# Mutating a minibinder against an HTH hxlR-type domain-containing protein

The most distinctive residue at this site is a target glutamate that meets three charged binder side chains: two arginines and another glutamate. It belongs to an HTH hxlR-type domain-containing protein, paired here with a 63-residue helical minibinder. All structures and binding effects below are computed, not measured.

Target sequence: MQVEAENHPPHAREHPNHHMAIMKERTQSTCPLCYSLDVFGDKWTLLIIRDVLLGEKRNYRDFAKSSEGIATNILADRLKHLVEQGMLIREDDPGSGTQTLYLPTEKALALMPVIDAMTKWGLEHGPDRLKPPAGWSLE

Starting binder: MAGRRLRLWERIPALRRRMRRRGISFVDFYARNAAADRSGDELDRLERFLDGAERFLDEMAAQ

Folding the sequences together gives this model.
């Protein structure tokens, strides 16, 4: 355990010099797919995005009703992640004053083709009991 | 009073229903039409897309 901590590569930090940019390119992962996976490569993250874009869900209580059964700690963490990544914006609910709404950004809306393609793949290769989400755009 | 993002976002479900009734894919339409004029902030761009999409559907209904 101690040996592993001492063998960690240097922590990535912003630096005011060009060799950090060069090191980042040399360490690879200039792949846009890797970035995309960091943002939404998690089951719960994509299902929340589905619910916001297709299911008209906006507040914590709505997301907690997901039929897939997301645990409360996971839901809270993923909503925080999506806000930090610029996918969702928190706003006060005008009807409540204390309830938070999670509204999509242009960045999140741009995921519609991705969700559409994943749904098509699942319908083609998955079990016969699968159905497209309500309001899915192929209709 | 509702913020601008909420007011604009609330227009999308009705737009999607109008498109569905006419056999138009919202995803394909957005991909083709969300595009060219990048001026303003993201809500300006969303508003222009919504205005254009609603006008397109209104013009189809008038034919």
């Amino acid at each position: 355990m101690q040996v592993e901590a001492e063998n960690h590569p240097p922590h990535a930090r912003e630096h005011p010099n060009h060799h950090m940019a060069i090191m980042k390119e040399r360490t690879q992962s200039t792949c846009p797919l890797c970035y995309s996976l960091d943002v939404f490569g998690d089951k719960w993250t994509l299902l929340i995005i589905r619910d916001v874009l297709l299911g008209e869900k906006r507040n914590y209580r709505d997301f907690a009703k997901s039929s897939e059964g997301i645990a409360t700690n996971i839901l809270a963490d993923r909503l925080k992640h999506l806000v930090e990544q610029g996918m969702l914006i928190r706003e006060d609910d005008p009807g409540s004053g204390t309830q938070t709404l999670y509204l999509p950004t242009e960045k999140a809306l741009a995921l519609m083709p991705v969700i559409d393609a994943m749904t098509k793949w699942g319908l083609e290769h998955g079990p016969d009991r699968l159905k497209p989400p309500a309001g899915w755009s192929l209709e | 009073m509702a913020g601008r993002r909420l007011r604009l976002w609330e227009r999308i479900p009705a737009l999607r229903r109008r498109m569905r009734r006419r056999g138009i894919s919202f995803v394909d339409f957005y991909a083709r039409n969300a595009a060219a004029d990048r001026s303003g902030d993201e809500l300006d761009r969303l508003e222009r897309f919504l205005d254009g999409a609603e006008r397109f559907l209104d013009e189809m209904a008038a034919q």

That glutamate is target E106, which forms salt bridges with binder R38 and R45 while binder E42 hydrogen-bonds to its backbone. The binder's helix 1 lays R5, L6 and W9 across target I89, L101, L103 and L53, and helix 2 covers L109, M112 and P113.

Throughout, residues numbered 45 or below are the binder's, and those from 52 upward are the target's. Each candidate is built on the current lead, initially the starting binder.

## R5M/E42D

Set against the current lead, R5M/E42D is predicted to bind far worse. In the lead, R5 rests on target I89 and L103 and hydrogen-bonds to the P104 backbone, while E42 on helix 3 holds T105 and E106. Methionine removes a charged hydrogen-bond donor, and aspartate shortens the acid's reach. The candidate has no reliable docking position, so the contacts cannot apportion blame. Neither mutation is kept.

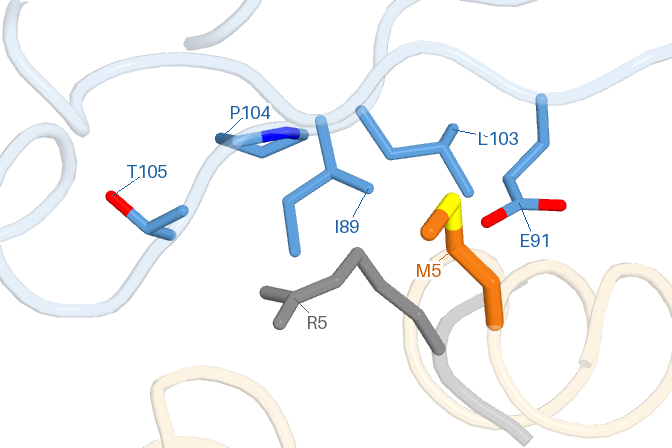
R5M is shown with the old side chain gray, the new one orange, and target I89, L103, P104 and their neighbors blue. The close-ups each come from a single predicted structure, whose polar contacts are dashed; a bond that most other predictions lack is treated as absent in the text.

## A2V/E42R

Put simply, A2V/E42R is expected to make the binder stick much less tightly. A2, in the opening loop, only grazes target P94. Arginine at 42 looks like a natural partner for E106, but the original hydrogen bond is to backbone, which charge matching overlooks. Losing it may matter, though the modeled placement is too uncertain to tell. The lead stands.

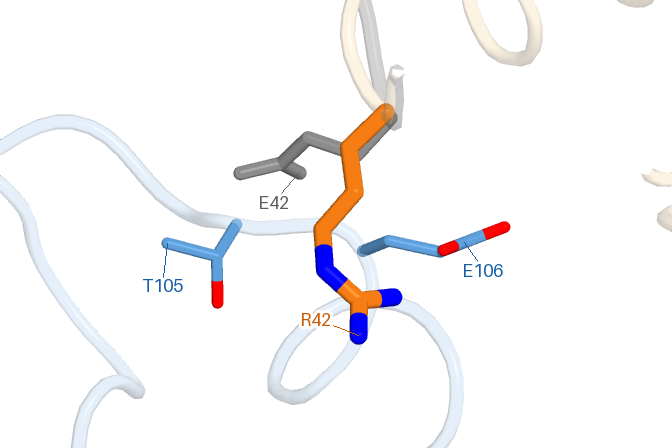
E42R appears beside target T105 and E106, with the variant laid onto the earlier design's pose.

## E10N/R45Y

When E10N/R45Y is modeled, the complex is destabilized. On helix 1, N10 turns a glancing contact with target R58 into a hydrogen bond. On helix 3, Y45 lies against E106 but cannot replace arginine's salt bridge, and the bridge from binder R17 to E56 also disappears. The lost charge pairs plausibly outweigh the gain, and the candidate is dropped.

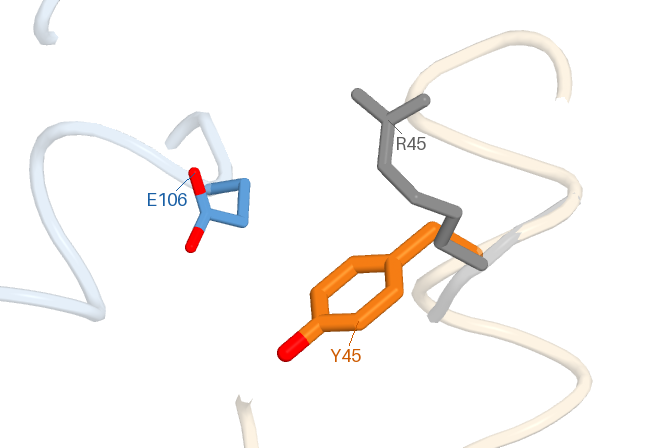
R45Y is shown next to target E106.

## L6K/E42K

L6K/E42K is predicted to be a large impairment. L6 normally sits among target P94, L101 and L103, a nonpolar patch where lysine's charge would be costly to bury. K42 meanwhile reverses the charge beside the E106 backbone. Either could hurt, and no dependable bound structure emerges to separate them. Both are discarded.

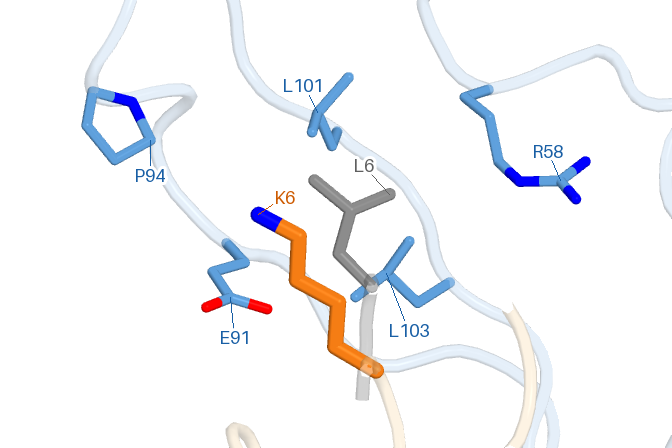
L6K is drawn among target P94, L101 and L103.

## F26L/E42D

The computed verdict on F26L/E42D is detrimental. F26 on helix 2 leans on target M112, whereas the smaller leucine finds no lasting partner. D42 preserves the hydrogen bond to the E106 backbone but gives up the packing against T105 and E106. Both replacements seem too short to do the whole job, and the lead is unchanged.

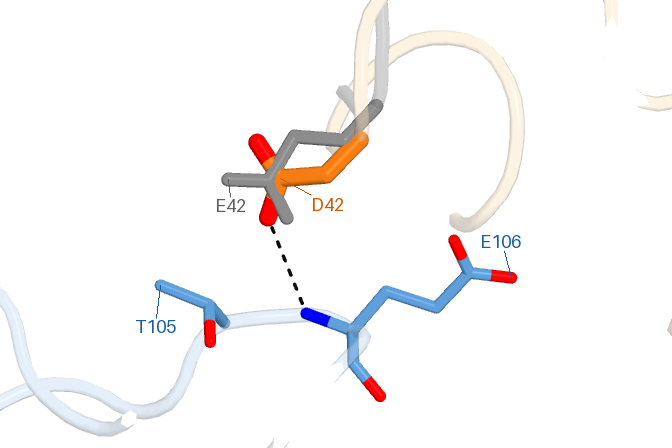
E42D is shown with target T105 and E106.

## R20K/E42H

The predicted interface of R20K/E42H is far worse than the current lead's. K20 on helix 1 loses arginine's faint contact with target G135 and E139. H42 gives up the E106 backbone bond and settles against G86, T105 and K107. Binder R5 also loses its P104 bond and L6 leaves P94 and L101, suggesting a disturbance across the interface. Neither mutation carries forward.

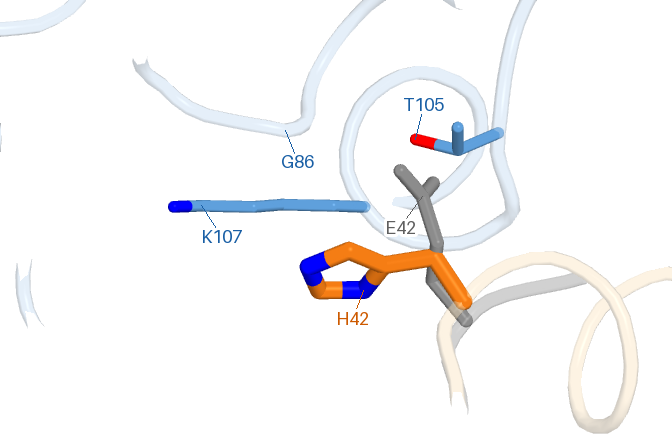
E42H appears with target G86, T105 and K107, with the old binder laid onto the new pose.

## R16W/E42N

Compared with the current lead, R16W/E42N shows far inferior computed binding. R16 on helix 1 touches target L54 and hydrogen-bonds to the backbones of L53 and G135. A rigid tryptophan with one donor would struggle to span both, and N42 is shorter than glutamate and neutral. Without a trustworthy pose, these remain chemical guesses. The lead stays.

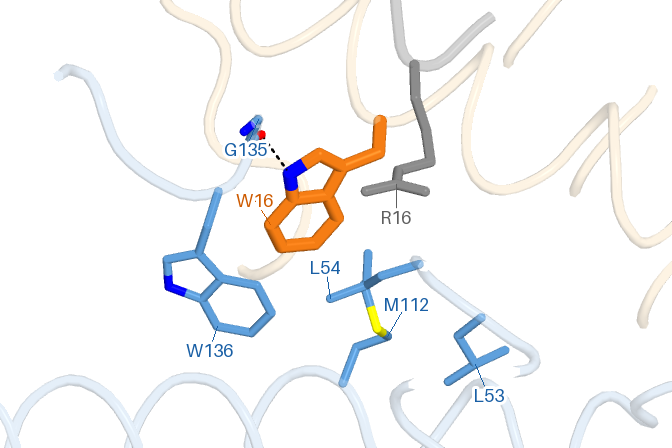
R16W is shown near target L53, L54, M112, G135 and W136.

## P13W/R20H

In short, P13W/R20H is predicted to make the binder stick more tightly. P13 on helix 1 touches only target E56. Tryptophan spreads across E56 and R58 and hydrogen-bonds to the V52 backbone, a good use of a broad ring with an NH group. H20 rests against G135 and S137, where arginine made only passing contact with the loop.

Binder L6 loses P94, but the additions apparently more than compensate. Either mutation could be responsible, and the pair becomes the current lead.

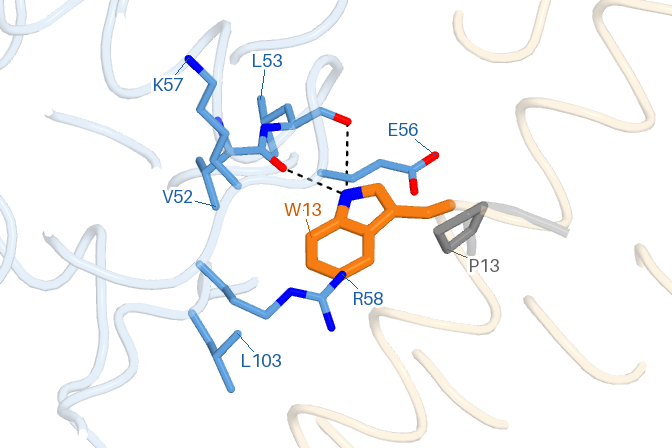
P13W is drawn with target V52, E56, R58 and nearby residues.

## W13R/Y30F

Modeling W13R/Y30F gives a less stable complex. R13 gains a salt bridge to target E56, but loses the V52 bond and puts positive charge near R58. On helix 2, F30 retains L109 and adds A110. The mixed charges around position 13 may suit a neutral ring better, although Y30F could contribute too. The lead keeps W13 and Y30.

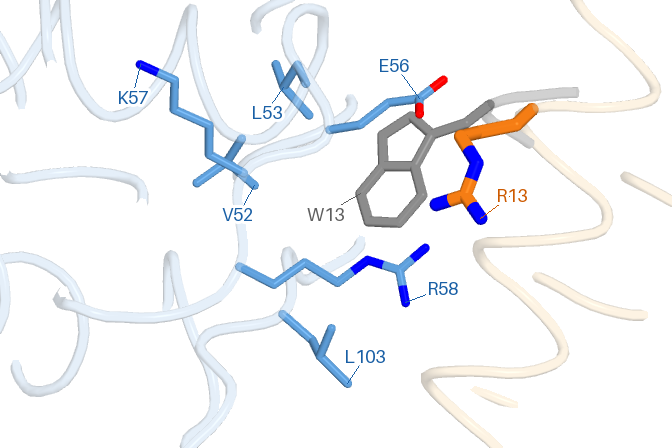
W13R is shown beside target V52, E56 and R58.

## R5M/R45V

For R5M/R45V, the prediction is a severe impairment. M5 still covers target I89 and L103, but loses the P104 backbone bond and the E91 salt bridge that R5 makes in this lead. V45 touches E106 without pairing with its charge. The binder shifts, and W13 loses its V52 bond. Nonpolar contact alone seems a poor substitute for these arginines, so both stay.

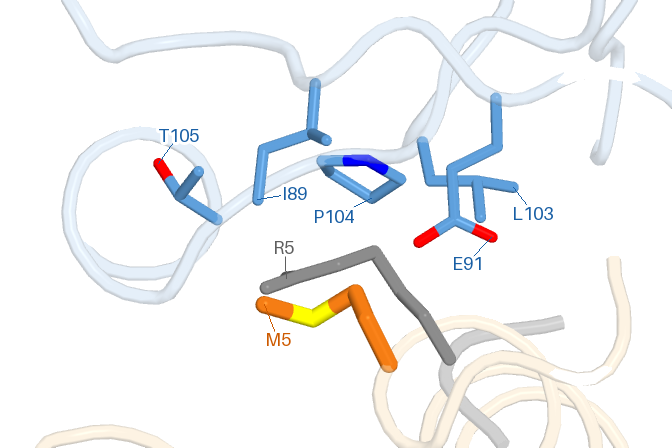
R5M appears among target I89, E91, L103 and P104.

## G3S/I12Y

G3S/I12Y comes out of the calculation as beneficial. Neither original residue has a consistent target contact. S3, in the opening loop, offers a hydroxyl that hydrogen-bonds to target E91. Y12 reaches from helix 1 to lay its ring against L53 and L109 and bond to the L53 backbone. Binder L6 also regains P94, and H20 bonds to the G135 backbone.

Recruiting two idle positions plausibly explains the gain, though their shares are unknown. Both mutations join the current lead.

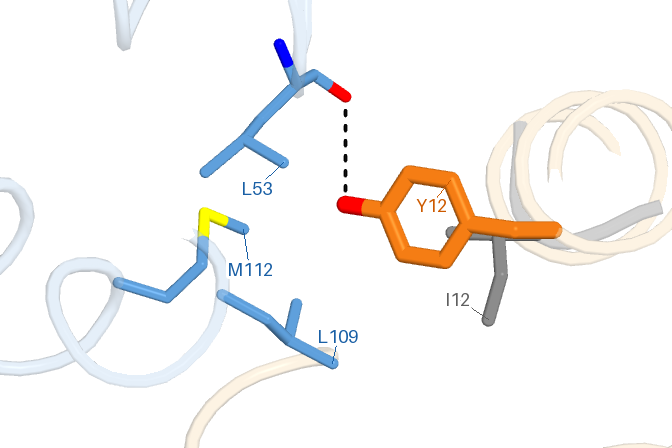
I12Y is shown with target L53, L109 and M112.

## L6F/E42H

The interface of L6F/E42H is expected to be much worse than the lead's. F6 keeps target P94 and L101 but loses L103, so a larger hydrophobe does not cover more of this patch. H42 touches E106 but loses T105 and the backbone bond, and binder R5 loses its P104 bond. Poorer fit at either position could be responsible. The candidate is set aside.

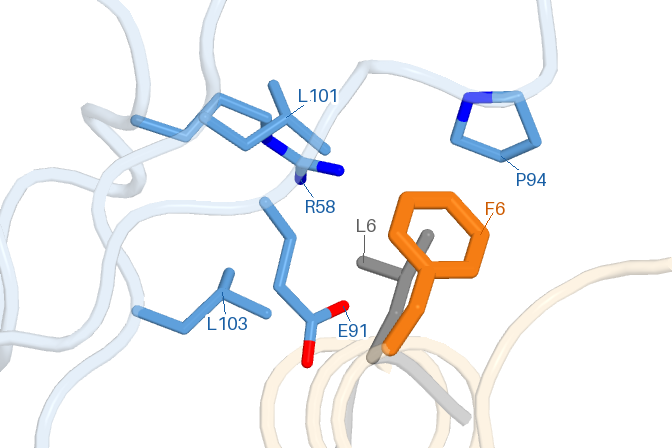
L6F is drawn against target P94, L101 and L103.

## R5Y/M19H

Against the current lead, the predicted binding of R5Y/M19H is far inferior. Y5 keeps arginine's contacts and adds packing on target P104 and T105, while H19 on helix 1 loses only a brush with S137. These local changes do not explain so large a drop. The missing positive charge may matter, as may the loss of Y12's packing on L53 and H20's bond to G135. The lead holds.

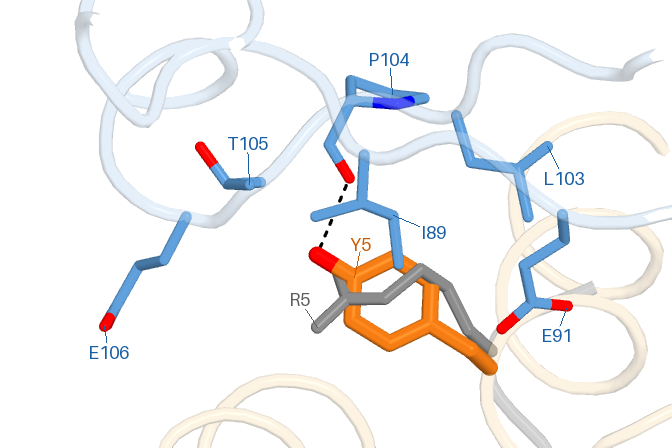
R5Y is shown near target I89, L103, P104 and T105.

## R17Y/H20N

Put simply, R17Y/H20N is expected to leave the binder sticking about as before. Y17 on helix 1 gives up the packing and salt bridge with target E56. N20 retains the packing and backbone bond at G135 but drops the S137 bond. Those lost interactions look dispensable here, though with no gain the lead is unchanged.

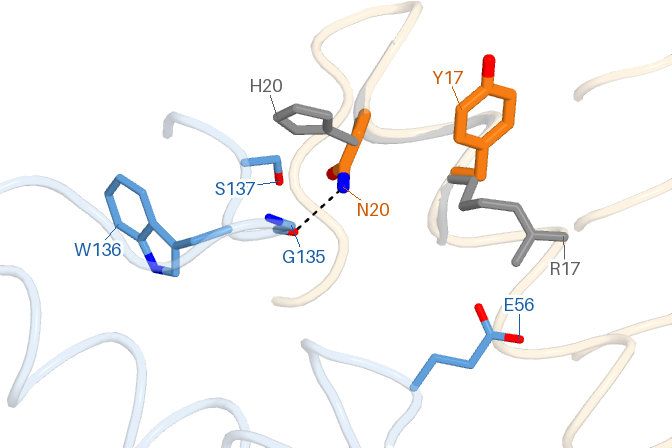
H20N and R17Y appear with target E56, G135, W136 and S137.

## Y12F/H20R

When Y12F/H20R is modeled, the complex is essentially unaffected. Lacking the hydroxyl, F12 loses its contacts with target L53 but stays on L109. R20 touches G135 without histidine's two hydrogen bonds, and binder R16 picks up M112. Either those bonds contribute little or the new packing offsets them. Neither mutation is adopted.

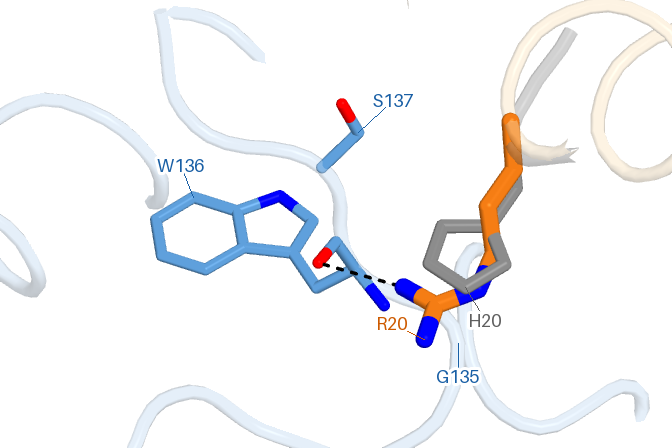
H20R is shown beside target G135, W136 and S137.

## Y12F/R16K

Y12F/R16K is a probable wash in the model. F12 again holds only target L109. K16 keeps the packing and backbone bond at L54, loses the bonds to L53 and G135, and gains a salt bridge with E56. Lysine cannot reproduce arginine's spread of donors, but its new charge pair may compensate. The lead remains.

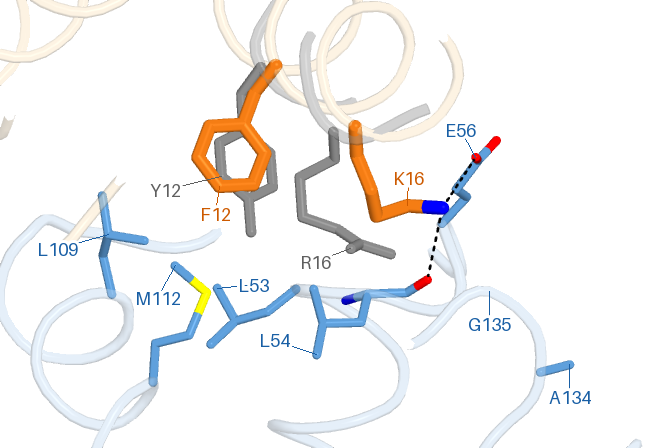
R16K and Y12F are drawn with target L53, L54, E56, L109 and G135.

## G23Y/E42Y

The computed verdict on G23Y/E42Y is strongly detrimental. Loop residue G23 skims target S137 and E139, and tyrosine finds no stable contact there. Y42 lies against T105, E106 and L109 but lacks the backbone bond, while binder R5 and W9 both lose bonds to P104. Bulk at 42 may unseat helix 1, or replacing glycine may strain the loop. Both mutations are dropped.

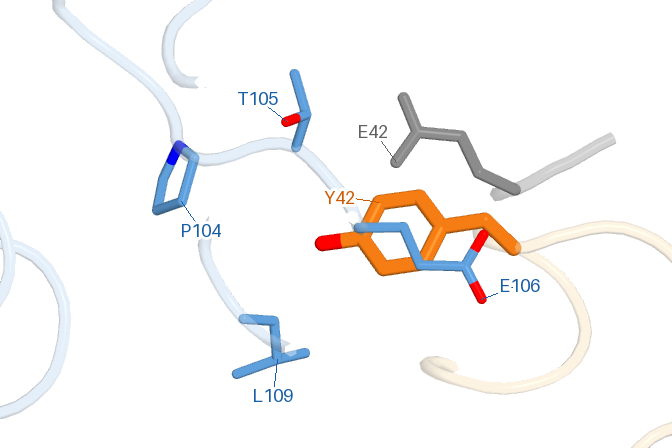
E42Y is shown among target P104, T105, E106 and L109.

## A2P/Y12F

The predicted interface of A2P/Y12F is about equal to the current lead's. P2 grazes target P94 just as alanine does, and F12 keeps L109 while releasing L53. Elsewhere, binder F26 leaves L109, Y30 gains M112 and R16 pairs with E56. These exchanges appear to balance, and the lead is retained.

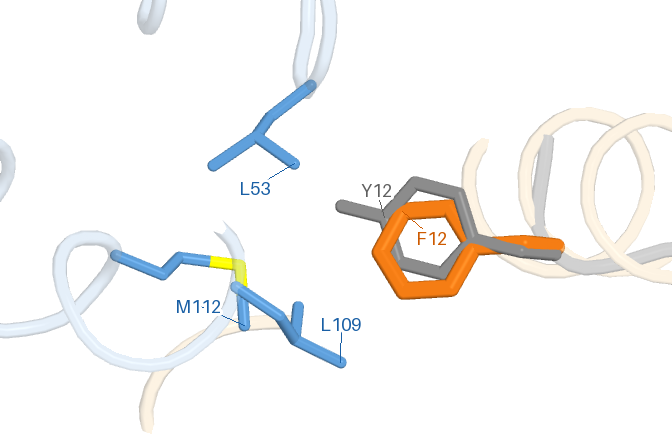
Y12F appears beside target L53, L109 and M112.

## The resulting binder and what the target wants

The best design is the starting binder with G3S/I12Y/P13W/R20H. It is predicted to bind far better than the start, with a confidently modeled interface.

Final binder: MASRRLRLWERYWALRRRMHRRGISFVDFYARNAAADRSGDELDRLERFLDGAERFLDEMAAQ

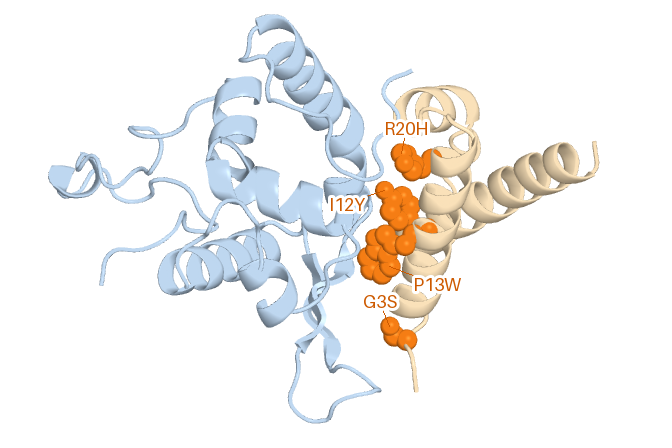
The whole final complex shows the target in pale blue, the binder in pale orange and the side chains that differ from the start as orange spheres.

The predictions favor a binder that combines nonpolar packing with hydrogen bonds to the target's exposed backbone. Because the mutations come in pairs, preferences at single positions are inferences.

On helix 1, that means arginine at 5 reaching target P104, leucine at 6 fitting P94, L101 and L103, an aromatic ring at 12 against L109, and tryptophan at 13 spanning V52, E56 and R58. Position 16 accepts either arginine or lysine near L54, and serine at 3 adds a bond to E91. Binder W9, F26, V27 and Y30 cover the nonpolar surface around target L53, L109 and M112, although W9 and V27 are never varied.

Around target E106, the predictions favor glutamate at 42 for its reach and backbone bond, with arginine at 45 and the untested R38 supplying opposite charge. Every candidate that replaces E42 fares worse, whether the substitute is shorter, neutral, aromatic or positive.

Binder positions 2, 17 and 20 and the hydroxyl of Y12 look more forgiving. To preserve predicted binding, avoid replacing E42, stripping the charge from R5 or R45, shrinking F26, or putting charge or extra bulk at position 6.